Side-chain replacements in a minibinder against a KfrA domain protein

The starting design is a 71-residue minibinder that lays two helices along a helical stretch of its target, a bacterial KfrA N-terminal DNA-binding domain-containing protein. All structures and outcomes here are computed predictions rather than measurements, and real binding may differ.

Target sequence: MNYEKMIAVNRIESEQKIKLATMAIEQLIERGEYPSVTLLVKKTGLSRGFFYKNPEVRSRLDAVVQSPNVSCRRIWSESKDSKNDNTEALQMEIMEYKVRNRSLSQENEELRGQIEELKVQVEKLKSRIKKKELSMLKKL

Starting design: SRRLRRFMELFAYLMQLASEVNGELIELDRLGDAGELAALARTVQSIIDKQDAQSTVIRMIRRLIRQLRNS

On the binder's first helix, N22 hydrogen bonds to target N101 and D29 forms a salt bridge with target K98. The second helix sets V44, I47 and I48 against target Y97, then Q51, D52 and S55 around target R100. Residues belong to the binder unless marked as the target's, and each mutant is compared with the parent sequence, meaning the best design up to that point.

The first mutant is N22I+A41F. N22 makes the hydrogen bond to target N101, while A41 has no consistent contact. The pair yields a binder predicted to grip the target less firmly than the parent sequence, so it is dropped. The mutant cannot be placed reliably on the target. Isoleucine's inability to make that side-chain hydrogen bond is a plausible cause, though the bulky F41 could also contribute.

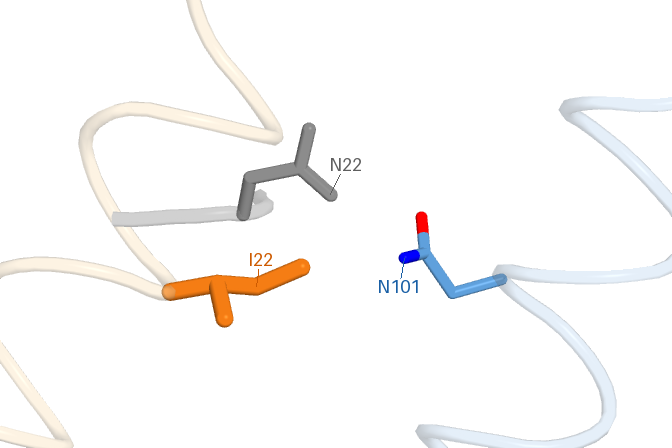
N22I beside target N101, overlaid on the parent's pose, with the old side chain gray, the new one orange and target residues blue. Here and below, any dashes link polar atoms that lie close in one sampled model; the description keeps to bonds found in a majority of the models.

G32L adds a side chain toward the end of the first helix, where glycine only grazes target L90. The predicted effect on affinity is beneficial. L32 packs against target L90 and I94, and far along the helix L4 picks up target K119. Leucine probably covers a hydrophobic patch that glycine leaves open. G32L joins the parent sequence.

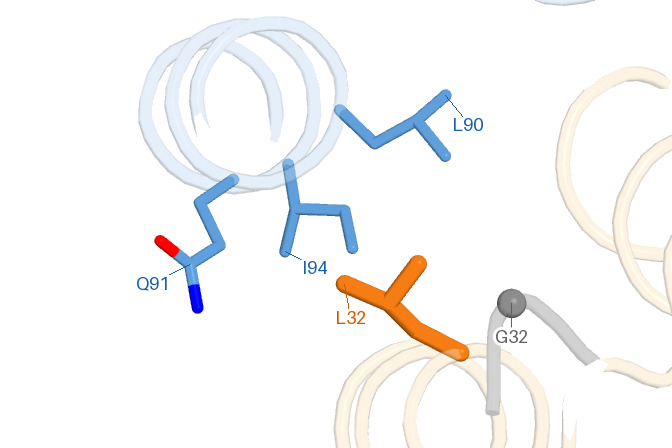
G32L with target L90, Q91 and I94.

In L28A+L68I, the first leucine rests on target I94 and the second just brushes target L118. For binding to the target, the pair is modelled as beneficial, and both replacements are carried forward. I68 now packs on target L118, while A28 hardly reaches target I94. F7 and M8 take over target I115 from F11, and L32 adds target Q91. A closer fit at the ends of the interface may be responsible, but this mutant cannot separate the two replacements.

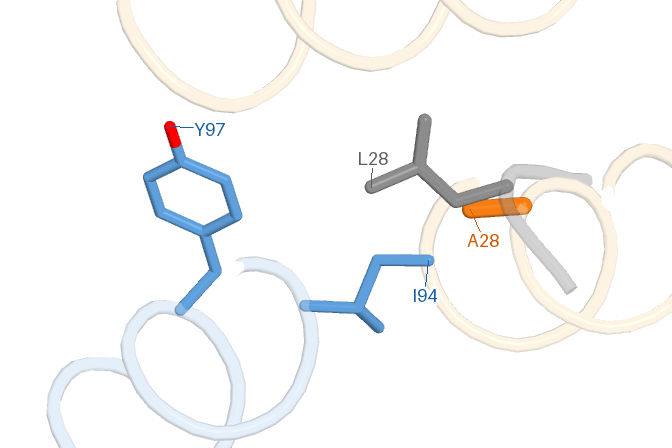
L28A with target I94 and Y97.

L40T puts a small polar residue on the second helix, where leucine makes marginal contact with target I94. This mutant is expected to roughly equal the parent sequence in binding and is not kept. T40 and L37 settle against target L90, L32 reaches target T87, and F11 replaces M8 on target I115. Position 40 seems too peripheral for these adjustments to matter.

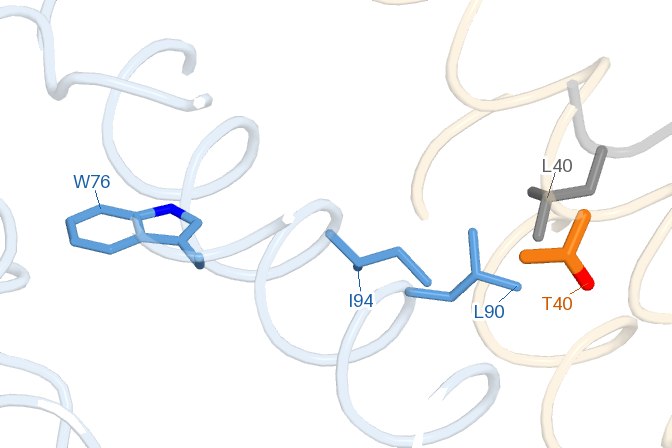
L40T with target W76, L90 and I94.

L37I changes the branching of a side chain that only skims target L90. It leaves an about equally good binder in the prediction, and the parent sequence stands. I37 touches the same residue just as lightly, so there is probably little packing to gain or lose.

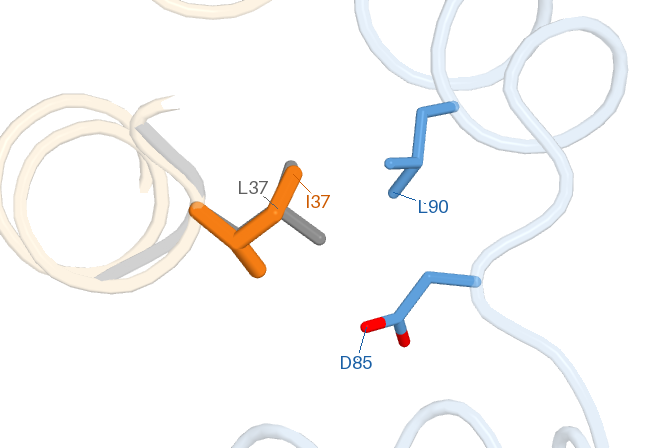
L37I overlaid near target D85 and L90.

L14Y enlarges a first-helix residue that lies against target N108. Introducing it decreases the predicted affinity, so L14 stays. Y14 keeps that contact, packs on target L104 and hydrogen bonds to its backbone. Elsewhere F11 gains target N108 and R62 gains target L111, but F7, M8 and F11 lose target L118, I115 and L111, respectively. The disturbed hydrophobic packing may cost more than the new contacts return.

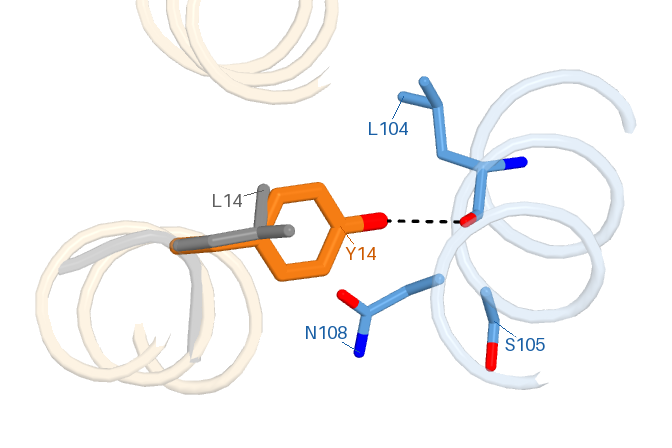
L14Y overlaid near target L104, S105 and N108.

F7Y+S55Q alters both helices: F7 lies on target I115 and L118, and S55 hydrogen bonds to target R100. The resulting binder is predicted to grip about as firmly as the parent sequence, and neither replacement is kept. Y7 retains the packing and adds a hydrogen bond to the backbone of target L111. Q55 still bonds to target R100, although Q51 loses a backbone hydrogen bond with that arginine. Both new residues appear to do much the same job as the old ones.

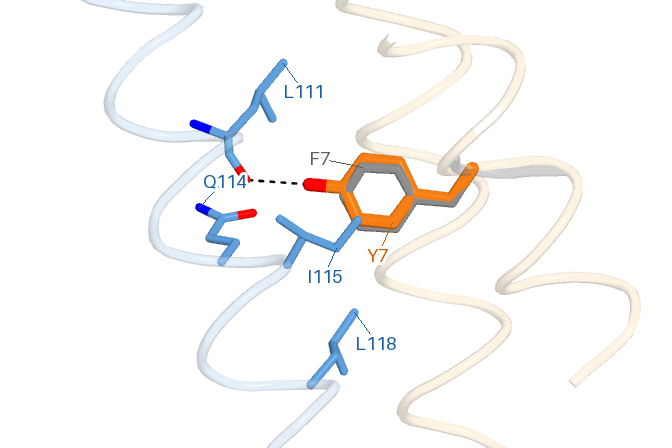
F7Y overlaid near target L111, Q114, I115 and L118.

D29W puts a large aromatic in place of the aspartate paired with target K98. The computed effect on affinity is detrimental, and D29 is retained. W29 spreads over target Q91, I94, M95 and K98, and the binder shifts, with D49 forming a salt bridge to target R58 and D52 meeting target Y52. The added contacts apparently do not make up for losing the original charge pair and seating.

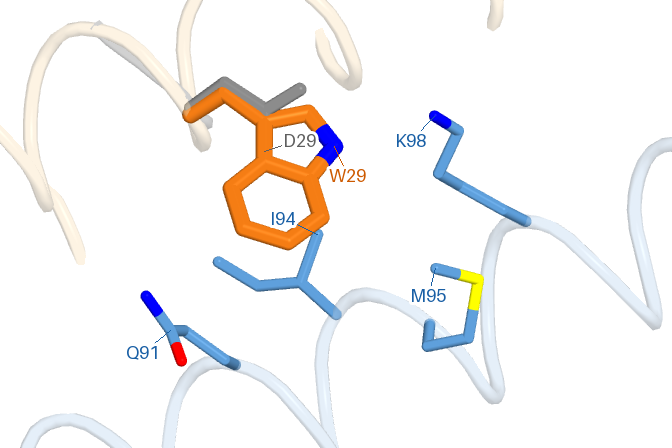
D29W overlaid near target Q91, I94, M95 and K98.

Next is M15W+Q51Y. M15 rests on target N108, while Q51 makes backbone hydrogen bonds with target Y97 and R100 and packs against target R100 and L104. For binding, the pair is predicted to be strongly detrimental, and it is discarded. No dependable bound arrangement emerges. Tyrosine probably cannot reproduce glutamine's close polar fit, but crowding by W15 could matter as much.

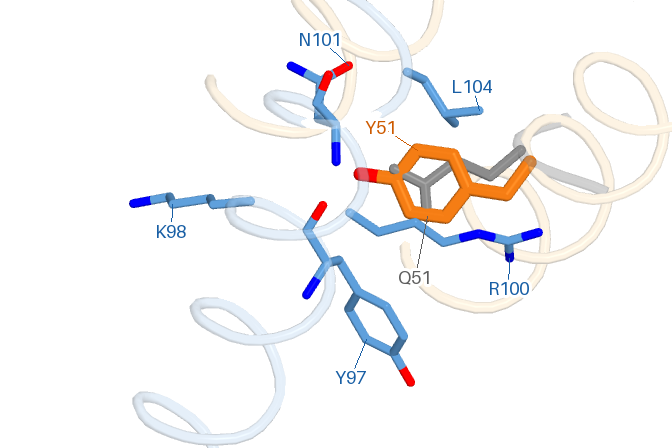
Q51Y overlaid on the parent's pose, with target Y97, K98, R100, N101 and L104.

A12S adds a hydroxyl at a first-helix position with no lasting target contact. The mutant is expected to bind about as well as the parent sequence, which is unchanged. Serine finds no steady partner either, as would fit a position outside the interface.

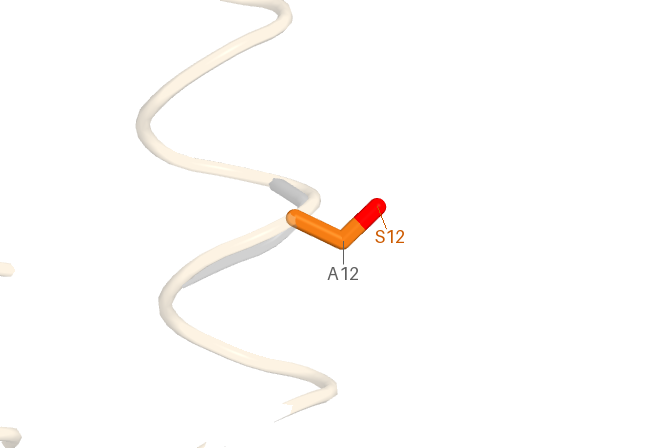
A12S in overlay, with no target residue near enough to draw.

F11W enlarges the ring that sits on target L111 and R112. It leaves the design a comparable binder by prediction and is not adopted. W11 holds those contacts and adds target I115, while L37 meets target W76 and I65 meets target L118. Meanwhile F7 leaves target L118, M8 leaves target I115, and Q51 loses its backbone hydrogen bond with target R100. The gains and losses plausibly cancel.

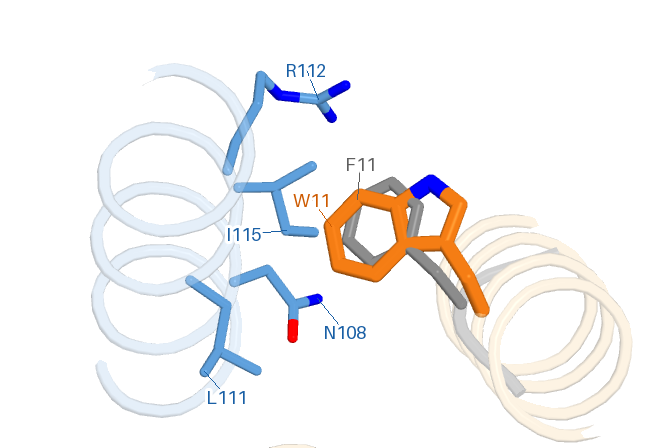
F11W overlaid near target N108, L111, R112 and I115.

S55T adds a methyl group to the serine bonded to target R100. Introducing it leaves the modelled affinity essentially unchanged, so serine stays. Threonine keeps the hydrogen bond, as glutamine does, suggesting that several polar side chains can serve here.

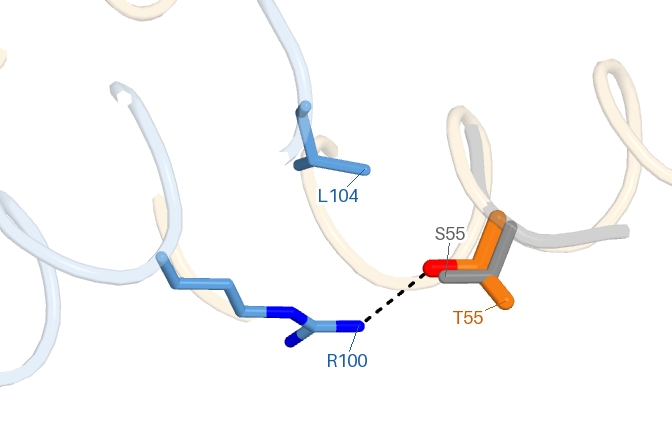
S55T with target R100 and L104.

A41I changes the second-helix alanine that has no regular partner on the target. It yields a binder predicted to hold on about as firmly as the parent sequence, and is not kept. I41 also makes no steady contact. This tolerance points toward N22I as the trouble in the first mutant, although isoleucine is an imperfect stand-in for phenylalanine.

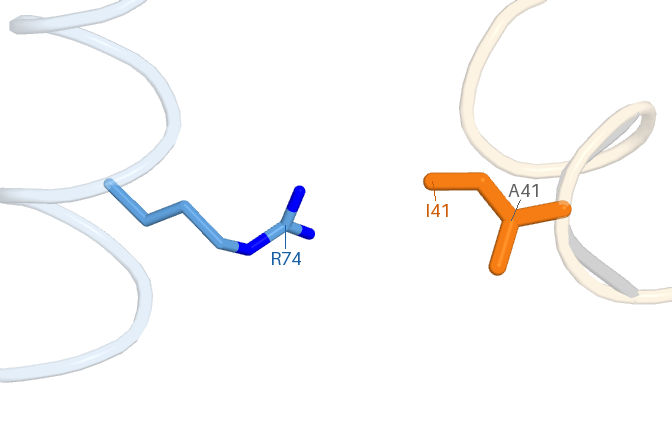
A41I overlaid near target R74.

F7A removes the ring lying against target I115 and L118. The expected effect on affinity is beneficial, and F7A enters the parent sequence. A7 scarcely touches target I115, but the binder shifts: F11 takes the place of M8 on that residue, and I65 gains target L118. Since tyrosine at position 7 appears to behave like phenylalanine, a reasonable inference is that a ring here keeps other side chains from seating well.

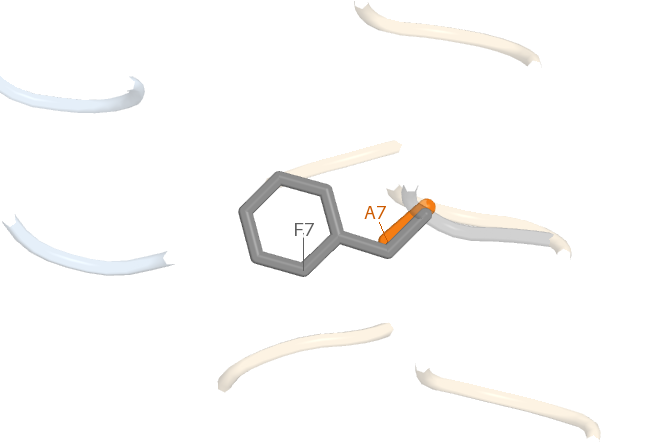
F7A in overlay, with no target residue within drawing range.

I48K brings a positive charge to a position packed against target Y97. For binding, it is predicted to be neutral, and I48 remains. K48 still leans on the tyrosine, probably using the hydrocarbon part of its side chain in place of isoleucine's.

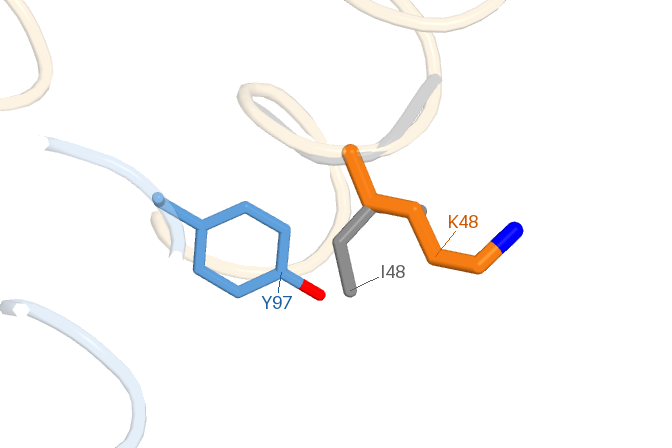
I48K overlaid near target Y97.

L40T is now made in the parent sequence carrying F7A, where L40 lightly touches target L90 and I94. The mutant is expected to roughly match that parent in binding and is set aside. T40 and L37 again pack on target L90, while V44 gains target E93 and Q51 packs on target Y97. A similar result in both backgrounds suggests that little depends on this leucine.

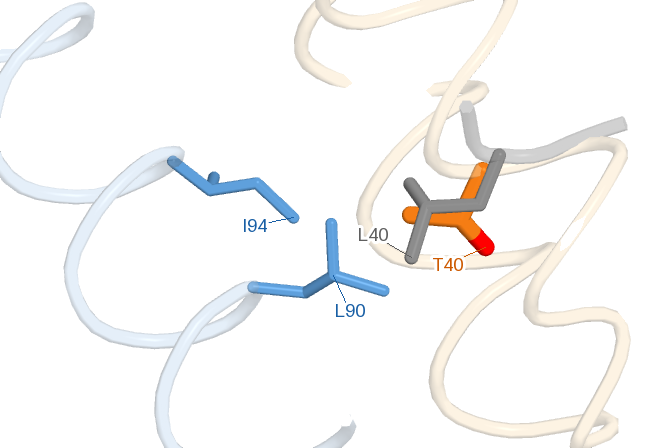
L40T with target L90 and I94.

A28L restores the starting leucine where alanine, in the current pose, packs against target I94. The prediction is an about equally good binder, so A28 stays. L28 contacts the same isoleucine, while L32 loses target Q91. Either size seems to fit. That hints that L68I drives the gain from L28A+L68I, though F7A has since changed the background.

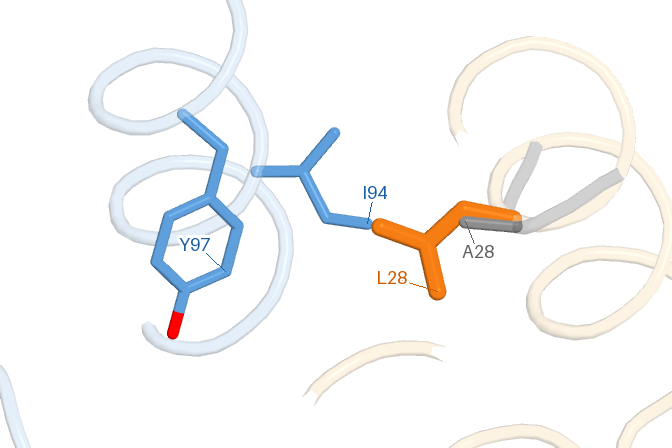
A28L with target I94 and Y97.

I48F puts an aromatic ring in place of the isoleucine on target Y97. Introducing it leaves the computed affinity about where it is, and the parent sequence stands. F48 keeps that contact and also reaches target Y52 and K53. The contacts do not explain why the extra reach brings no gain.

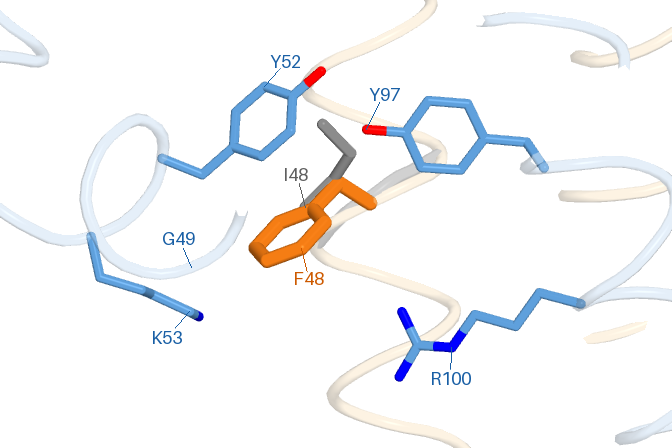
I48F overlaid near target G49, Y52, K53, Y97 and R100.

L25F+I48R changes neighbours of target Y97 on both helices, with L25 also lying against target K98 and N101. The pair yields a binder predicted to grip about as firmly as the parent sequence, and is not carried forward. Both new side chains keep the old partners. V44 gains target L90, E93 and I94, while A28 loses target I94 and L32 loses target L90, so the packing seems merely redistributed.

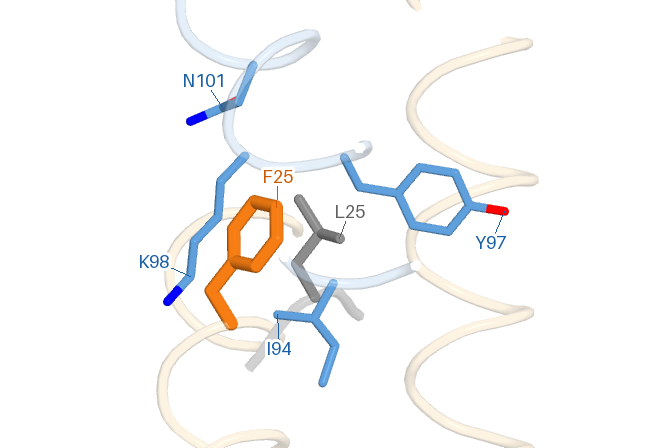
L25F with target I94, Y97, K98 and N101.

The best design overall is the start with F7A+L28A+G32L+L68I. It is predicted to bind far better than the starting design, and its interface is modelled with confidence.

Final sequence: SRRLRRAMELFAYLMQLASEVNGELIEADRLLDAGELAALARTVQSIIDKQDAQSTVIRMIRRLIRQIRNS

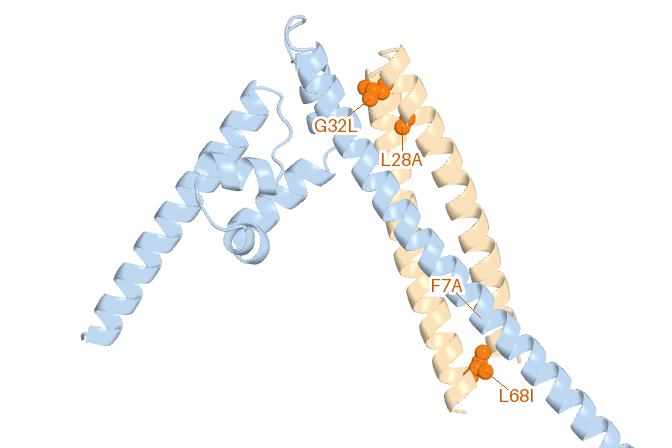
The whole final complex, with the target pale blue, the binder pale orange and side chains that differ from the start as orange spheres.

For this target, the predictions favor hydrophobic cover along the helix from target L90 to target V122. At one end, that means leucine rather than glycine at position 32, over target L90 and I94. In the middle, L25, V44, I47 and I48 surround target Y97, with position 48 also accepting an aromatic or a long basic side chain. At the other end, F11, I58 and I61 cover target L111, and L4, I65 and I68 cover target L118, with a small residue preferred at position 7.

They also favor keeping the polar partners: an acid at 29 for target K98, a hydrogen-bonding residue at 55 for target R100, and probably the amides N22 and Q51, though each is replaced only alongside another residue. D52, R62 and R69 form salt bridges with target R100, target E107 and E110, and target E117, respectively, but their importance is untested. Positions 12, 28, 37, 40 and 41 tolerate the single replacements tried. The changes to avoid are tyrosine at 14, tryptophan at 29, and the pairs N22I+A41F and M15W+Q51Y. In these models a larger ring often touches more of the target without improving predicted binding.